# Interface edits in a minibinder designed against an S1 domain protein

The target is an S1 RNA-binding domain-containing protein from Streptomycetaceae, and the sequence used may represent a single domain of it. The site consists mainly of strands and loops, where aromatic and aliphatic side chains lie alongside basic ones.

Target sequence: MIIAEMRSGQVTLSLKALQEDPLIRFADQAGRILNGPITKIVPFGVFVQLAPDIVGFLHLSELTDEPAETPDQLVDEGQLITVKVAEVDLQRHRVRLGAAGGADGS

Starting binder sequence: MSRRERRRIRRKLRRVYRYLRRIKDRDPEVYFFVMRVLRDNPLSERLLDILIWLLRMVEDGEMSGEEFDLIQDGLEQFLEEEKKRQ

The two are predicted to dock like this:
């Protein structure tokens, strides 16, 4: 296995680089409940810092069941929020969050 | 859907297209993304309000490329959840 070749571009695909992806190390947190600050509020949800280089997304339906409410009415940037790590998608580099109290949206 | 709701949707869709014309050359990644969202999803007032918000943020220079990547991923996730609720 030739790993010592540090060449830019697509020819540097190595197993070691993939194993050092911070999201790969984070994947064992799936299903766990974490606390983190809200880093950005958008009309359809909020983004939460879960680790120094990991941000997850919490869908609006996890914040409220009321269709007229918007996330900026419910939370503030910088606010600590408790969330569940619902899914870690390594292919898309996404972390989907859910409400910590169980998200039965219907 | 009420006649008034259909009129609001058409009006908001025209606003979206006006934004798209203004940003097409400045922000082609955003242009392409919004065009794809409009193609692949049912139109609703909520979706159009989100797109108008996004396009306004981009036009006003209030969105970095890193922020756009994050918001794009979040919106795709939101739209998938909306389809499950149907």
């Amino acid at each position: 296995m030739i790993i010592a070749e540090m060449r830019s571009g697509q020819v540097t695909l190595s197993l070691k680089a993939l194993q050092e992806d911070p999201l790969i190390r984070f994947a064992d947190q799936a299903g766990r409940i974490l606390n983190g600050p809200i880093t950005k509020i958008v009309p359809f949800g909020v983004f939460v810092q879960l680790a120094p280089d990991i941000v997850g997304f919490l869908h609006l339906s996890e914040l409220t069941d009321e269709p007229a409410e918007t996330p900026d009415q419910l939370v503030d940037e910088g606010q600590l929020i408790t969330v569940k790590v619902a899914e870690v998608d390594l292919q898309r580099h996404r972390v989907r969050l859910g409400a910590a109290g169980g998200a039965d949206g219907s | 859907m009420s006649r008034r709701e259909r009129r609001r949707i058409r009006r908001k869709l025209r606003r979206v297209y006006r934004y798209l014309r203004r940003i097409k050359d400045r922000d082609p990644e955003v242009y392409f993304f919004v065009m794809r969202v409009l193609r692949d999803n049912p139109l609703s007032e909520r979706l159009l309000d989100i797109l108008i918000w996004l396009l306004r943020m981009v036009e006003d220079g209030e969105m970095s490329g890193e922020e756009f990547d994050l918001i794009q991923d979040g919106l795709e996730q939101f739209l998938e959840e909306e389809k499950k609720r149907q």

The 86-residue binder meets the target chiefly through helix 4, with help from helix 3. These helices face nonpolar target residues including Val42, Phe44, Phe47, Val55 and Phe57, as well as His59 and the positively charged Lys40, Arg92, Arg94 and Arg96. All structures and binding outcomes described here are computed rather than measured. Each trial edits the best design so far, and edited positions always belong to the binder.

## 1. Leu75→Thr

Leu75→Thr is predicted to diminish binding sharply. Leu75, in helix 4, rests against target Phe44, whereas the threonine variant cannot be placed on the target with confidence. A shorter, more polar side chain probably covers the aromatic ring poorly. Leucine is retained.

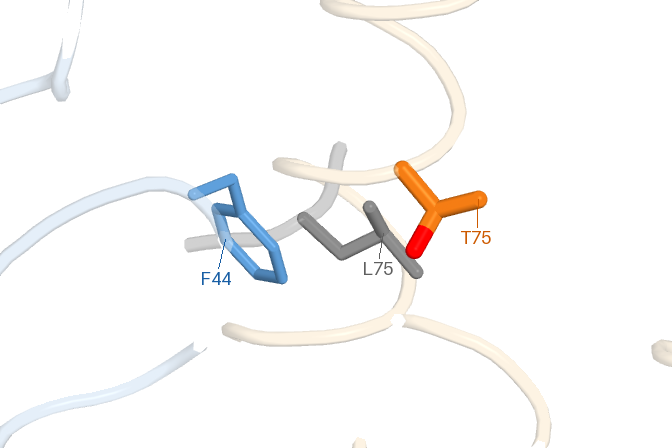
Leu75→Thr near target Phe44, with the old side chain in gray, the new one in orange and the target residue in blue. The close-ups each come from a single predicted structure, whose polar contacts are dashed; the description keeps to bonds found in a majority of the models.

## 2. Gln77→Glu/Glu81→Leu

The helix 4 pair Gln77→Glu/Glu81→Leu is disfavored by the calculation. Gln77 lies against target Phe57 and Arg96; Glu77 forms salt bridges with Arg94 and Arg96 but leaves Phe57. Leu81 preserves the contact with target His59 but cannot pair with Arg96 as Glu81 does. The binder also shifts, so that its Glu76 loses a salt bridge to target Arg94 while its Glu67 settles against target Lys40. The new charge pairs apparently fail to offset the losses, though neither edit can be blamed alone. Both are dropped.

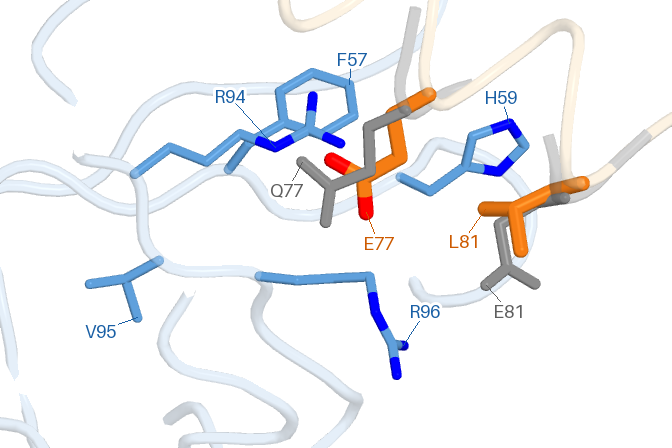
Gln77→Glu/Glu81→Leu with target Phe57, His59, Arg94, Val95 and Arg96.

## 3. Glu80→Met

Glu80→Met is expected to reduce affinity. Glu80, in helix 4, forms a salt bridge with Arg92 in a target loop, which neutral methionine cannot do. That loss is a plausible cause, but the variant's modelled position is too uncertain to confirm it. Glutamate stays.

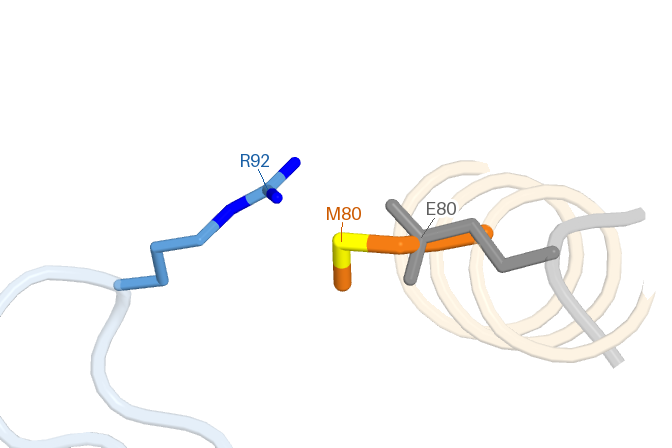
Glu80→Met beside target Arg92.

## 4. Leu70→Arg/Glu82→Asp

The calculation disfavors Leu70→Arg/Glu82→Asp, both in helix 4. Leu70 touches Phe47 and Val55 on the target's strands, while Arg70 keeps only Phe47. Glu82 grazes target His59, and the shorter Asp82 has no lasting partner. Placing a charge on a nonpolar patch may be the larger cost, although this trial does not separate the edits. Neither is kept.

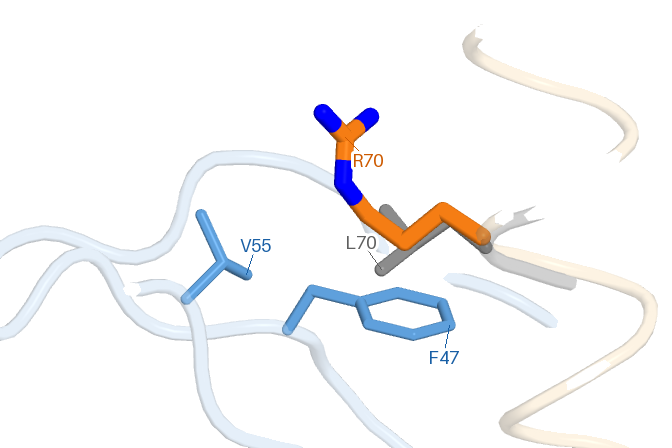
Leu70→Arg with target Phe47 and Val55.

## 5. Asp73→Pro/Gln77→Met

Asp73→Pro/Gln77→Met leaves predicted binding about the same. Pro73 still touches target Arg94 but lacks the salt bridge made by aspartate. Met77 keeps glutamine's contacts with target Phe57 and Arg96 and extends to Arg94 and Val95. In addition, binder Phe78 reaches target Phe57, and binder Glu80 pairs with target Arg94. Proline tends to strain a helix, so a cost within helix 4 could be cancelling a gain in packing. The starting design remains the best design so far.

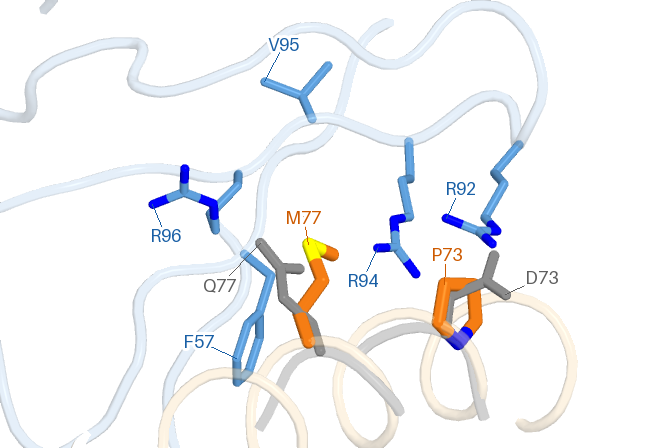
Asp73→Pro/Gln77→Met with target Phe57, Arg92, Arg94, Val95 and Arg96.

## 6. Asp73→Asn/Phe78→Tyr

Asp73→Asn/Phe78→Tyr is predicted to boost binding. Asn73 stays against target Arg94 without the salt bridge. Further along helix 4, Tyr78 retains phenylalanine's contacts with target Phe44 and His59 and adds Phe57. Nearby binder residues also gain: Glu80 pairs with target Arg94, Glu81 leans on Arg96, and Glu82 forms a hydrogen bond with His59. Tyrosine may suit this partly aromatic, partly polar surface, but the benefit can be assigned only to the pair. Both edits are carried forward.

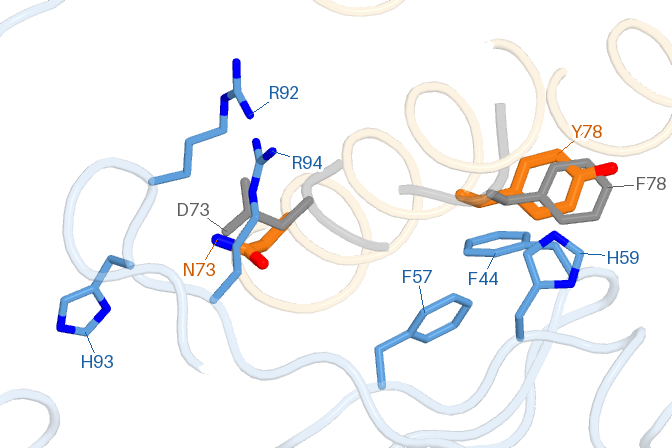
Asp73→Asn/Phe78→Tyr with target Phe44, Phe57, His59, Arg92, His93 and Arg94.

## 7. Leu75→Arg/Glu81→Asp

Leu75→Arg/Glu81→Asp is strongly disfavored by the calculation. Beforehand, Leu75 covers target Phe44, and Glu81 touches target His59 and forms a salt bridge with Arg96. Afterwards, no reliable arrangement of the complex emerges. Together with the threonine result, this suggests that position 75 needs a nonpolar side chain, although shortening Glu81 may contribute. The edits are discarded.

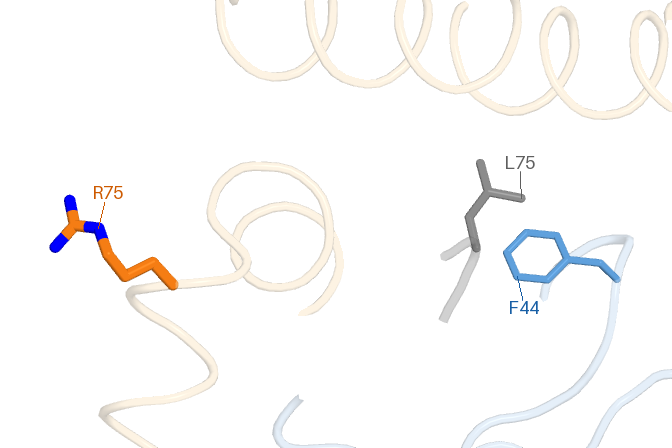
Leu75→Arg near target Phe44, with the variant superimposed on the earlier design's pose.

## 8. Gln77→Asp

Gln77→Asp is expected to reduce affinity greatly. In the best design so far, Gln77 lies against target Phe57 and Arg94. Aspartate exchanges these contacts for a salt bridge with Arg96. As with glutamate in trial 2, the acid finds a positive partner but leaves Phe57, suggesting that covering this surface matters more than matching its charge. The edit is rejected.

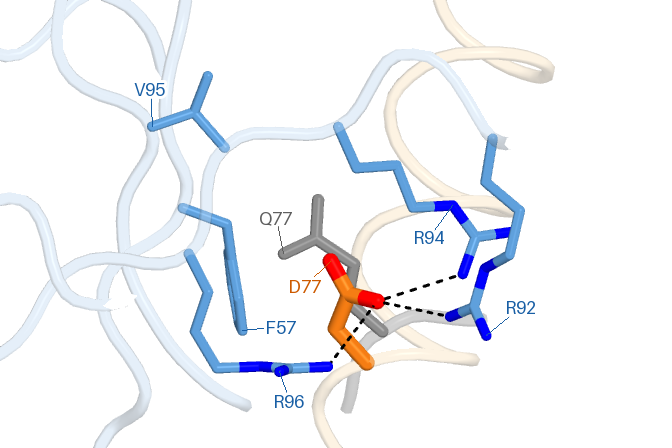
Gln77→Asp with target Phe57, Arg92, Arg94, Val95 and Arg96.

## 9. Gln77→Met

On its own, Gln77→Met is expected to enhance affinity. Methionine keeps the contacts with target Phe57 and Arg94 and adds Arg96, although binder Glu81 no longer rests against that arginine. Its flexible, nonpolar chain probably fits both the phenyl ring and the hydrocarbon stems of the arginines. This is consistent with Pro73 masking a benefit in trial 5, though the designs also differ at position 78. Met77 joins Asn73 and Tyr78 in the best design so far.

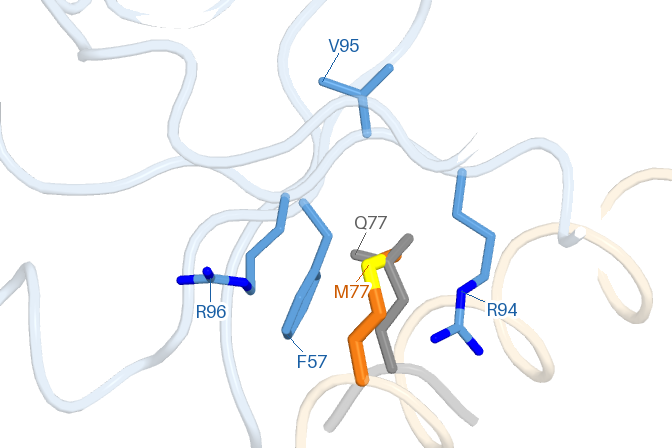
Gln77→Met with target Phe57, Arg94, Val95 and Arg96.

## 10. Leu70→Val

Leu70→Val is predicted to diminish binding. Valine keeps leucine's contact with target Phe47 but loses Val55, as arginine does in trial 4. Nonpolar character alone therefore seems insufficient, and the side chain probably also needs the length to span the patch. Leucine is retained.

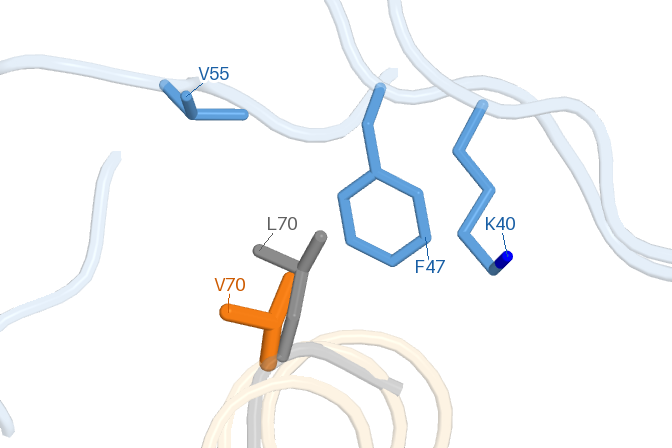
Leu70→Val with target Lys40, Phe47 and Val55.

## 11. Asp49→Ser

The calculation is essentially indifferent to Asp49→Ser. Neither side chain at this helix 3 position makes a persistent contact with the target, which probably explains why removing the charge matters little. The edit is not adopted.

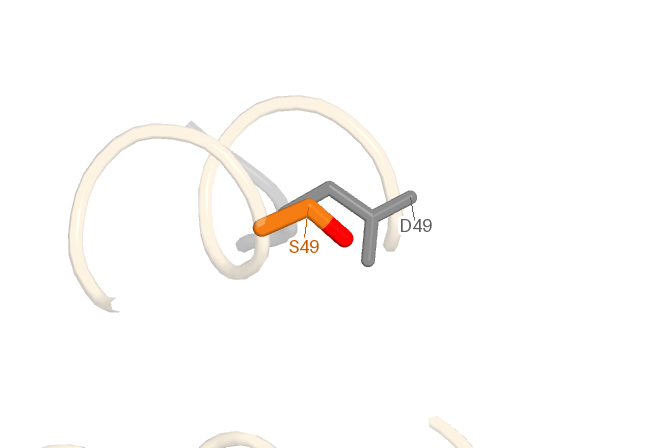
Asp49→Ser, with no target residue near enough to be drawn.

## 12. Asp69→Asn/Leu70→Met

With Asp69→Asn/Leu70→Met, expected affinity is about unchanged. Position 69, in helix 4, has no stable target partner in either form. Met70 preserves leucine's contacts with target Phe47 and Val55 and reaches Lys40, while binder Ile71 loses its own contact with that lysine. Methionine thus appears to span the patch adequately without a net gain. Neither edit is kept.

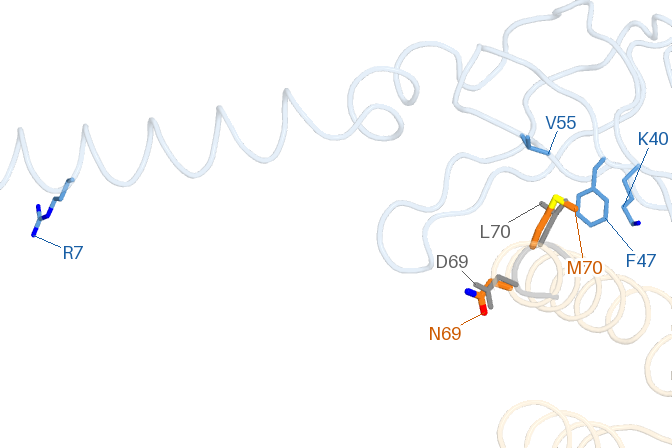
Asp69→Asn/Leu70→Met with target Arg7, Lys40, Phe47 and Val55.

## 13. Ile71→Val

Ile71→Val is neither favored nor disfavored by the calculation. In the best design so far, this helix 4 isoleucine touches target Lys40 and Val42. The smaller valine keeps only Lys40, while binder Glu81 again rests against target Arg96. Either the Val42 contact contributes little or the changes offset each other. Isoleucine stays.

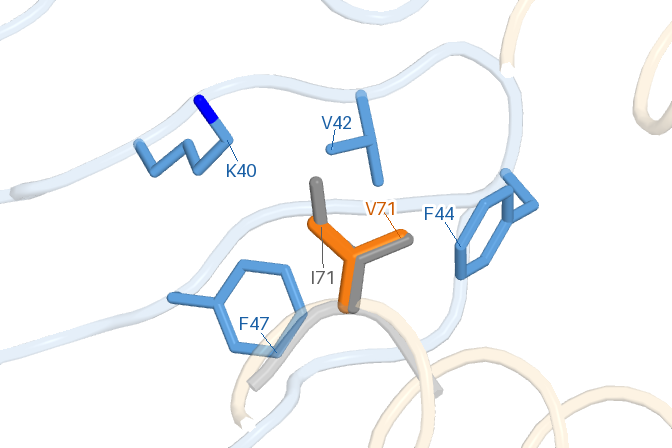
Ile71→Val with target Lys40, Val42, Phe44 and Phe47.

## 14. Ser44→Thr/Leu70→Met

Ser44→Thr/Leu70→Met makes no appreciable difference to predicted binding. Binder position 44 lies in a loop, where neither residue consistently meets the target. Met70 again covers target Phe47 and Val55 and takes over the Lys40 contact from binder Ile71, supporting the view that methionine and leucine serve similarly here. The edits are not carried forward.

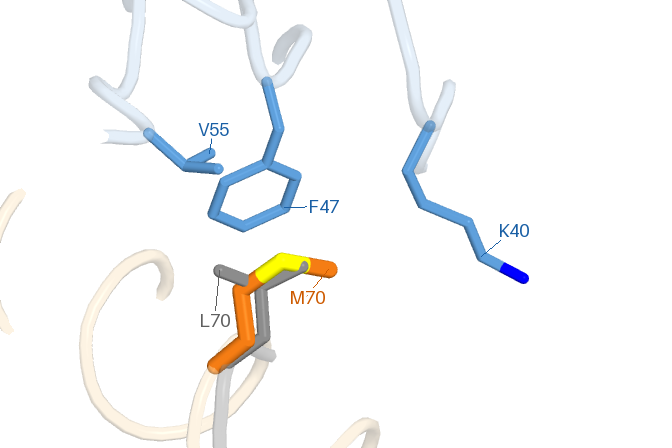
Leu70→Met with target Lys40, Phe47 and Val55.

## 15. Ser44→Thr

Ser44→Thr alone is expected to leave affinity much as it is. The added methyl group brings this loop residue no lasting target contact, in agreement with the preceding trial. Serine is retained.

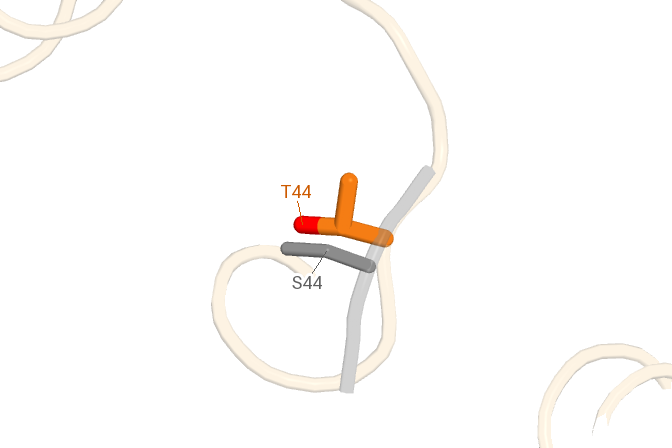
Ser44→Thr, with no target residue close enough to appear.

## 16. Tyr78→Trp/Glu82→Gln

Tyr78→Trp/Glu82→Gln is predicted to diminish binding severely. Trp78 still touches target Phe44 and His59 but loses tyrosine's contact with Phe57. Gln82 only brushes target His59, to which Glu82 forms a hydrogen bond. The larger ring may fit poorly, the lost hydrogen bond may be costly, or both. The edits are discarded.

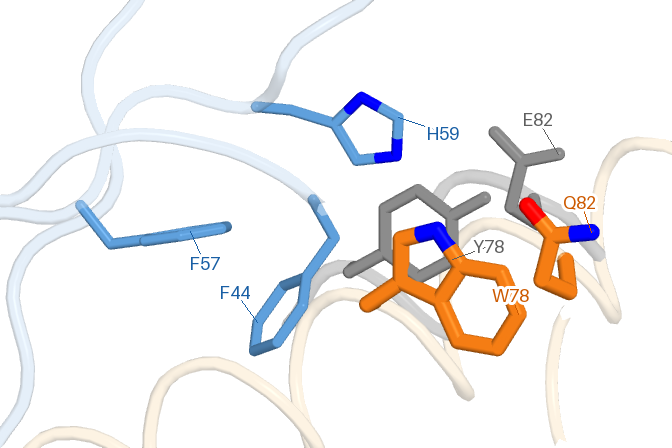
Tyr78→Trp/Glu82→Gln with target Phe44, Phe57 and His59.

## The final design and what the target asks of a binder

The best design overall comes from trial 9 and carries Asp73→Asn/Gln77→Met/Phe78→Tyr. The calculation strongly favors it over the starting design, and its interface is modelled with confidence.

Final binder sequence: MSRRERRRIRRKLRRVYRYLRRIKDRDPEVYFFVMRVLRDNPLSERLLDILIWLLRMVEDGEMSGEEFDLIQNGLEMYLEEEKKRQ

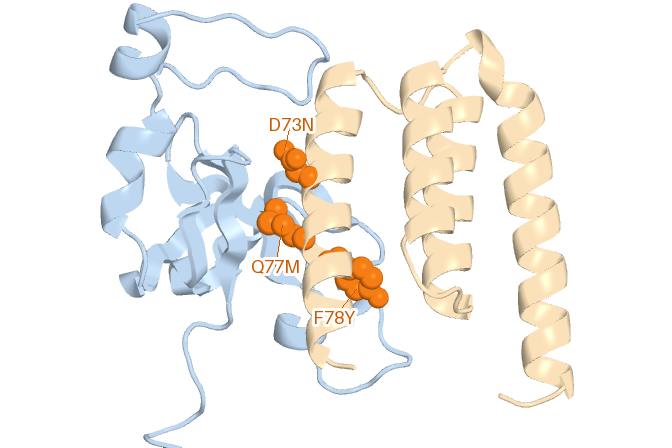
The final complex, with the target in pale blue, the binder in pale orange and the side chains that differ from the start as orange spheres.

The predictions favor a helix 4 that covers the target's exposed phenylalanines. They support leucine at binder position 75 against target Phe44, leucine or methionine at 70 across Phe47 and Val55, and methionine at 77 against Phe57 and the neighboring arginines. Tyrosine at 78, which meets target Phe44, Phe57 and His59, is favored in combination with asparagine at 73.

Around this core, the predictions favor keeping binder Glu80 opposite target Arg92 and Arg94, and possibly Glu82 opposite His59. The modelled interface also includes salt bridges from binder Glu67 to target Lys40 and from binder Glu76 to target Arg94. On helix 3, binder Ile50 meets target Phe44, Trp53 meets Val42 and Pro43, and Arg46 forms a hydrogen bond with the backbone of Pro67. None of these supporting positions is tested by an edit, while the modest changes tried at binder positions 44, 49, 69 and 71 appear tolerated.

The predictions argue against polar or charged residues at binder position 75, short or charged residues at 70, removal of the acid at 80, and tryptophan at 78 combined with glutamine at 82. They also disfavor an acid at 77, where nonpolar coverage appears to be worth more than a new salt bridge, even beside the target's arginines.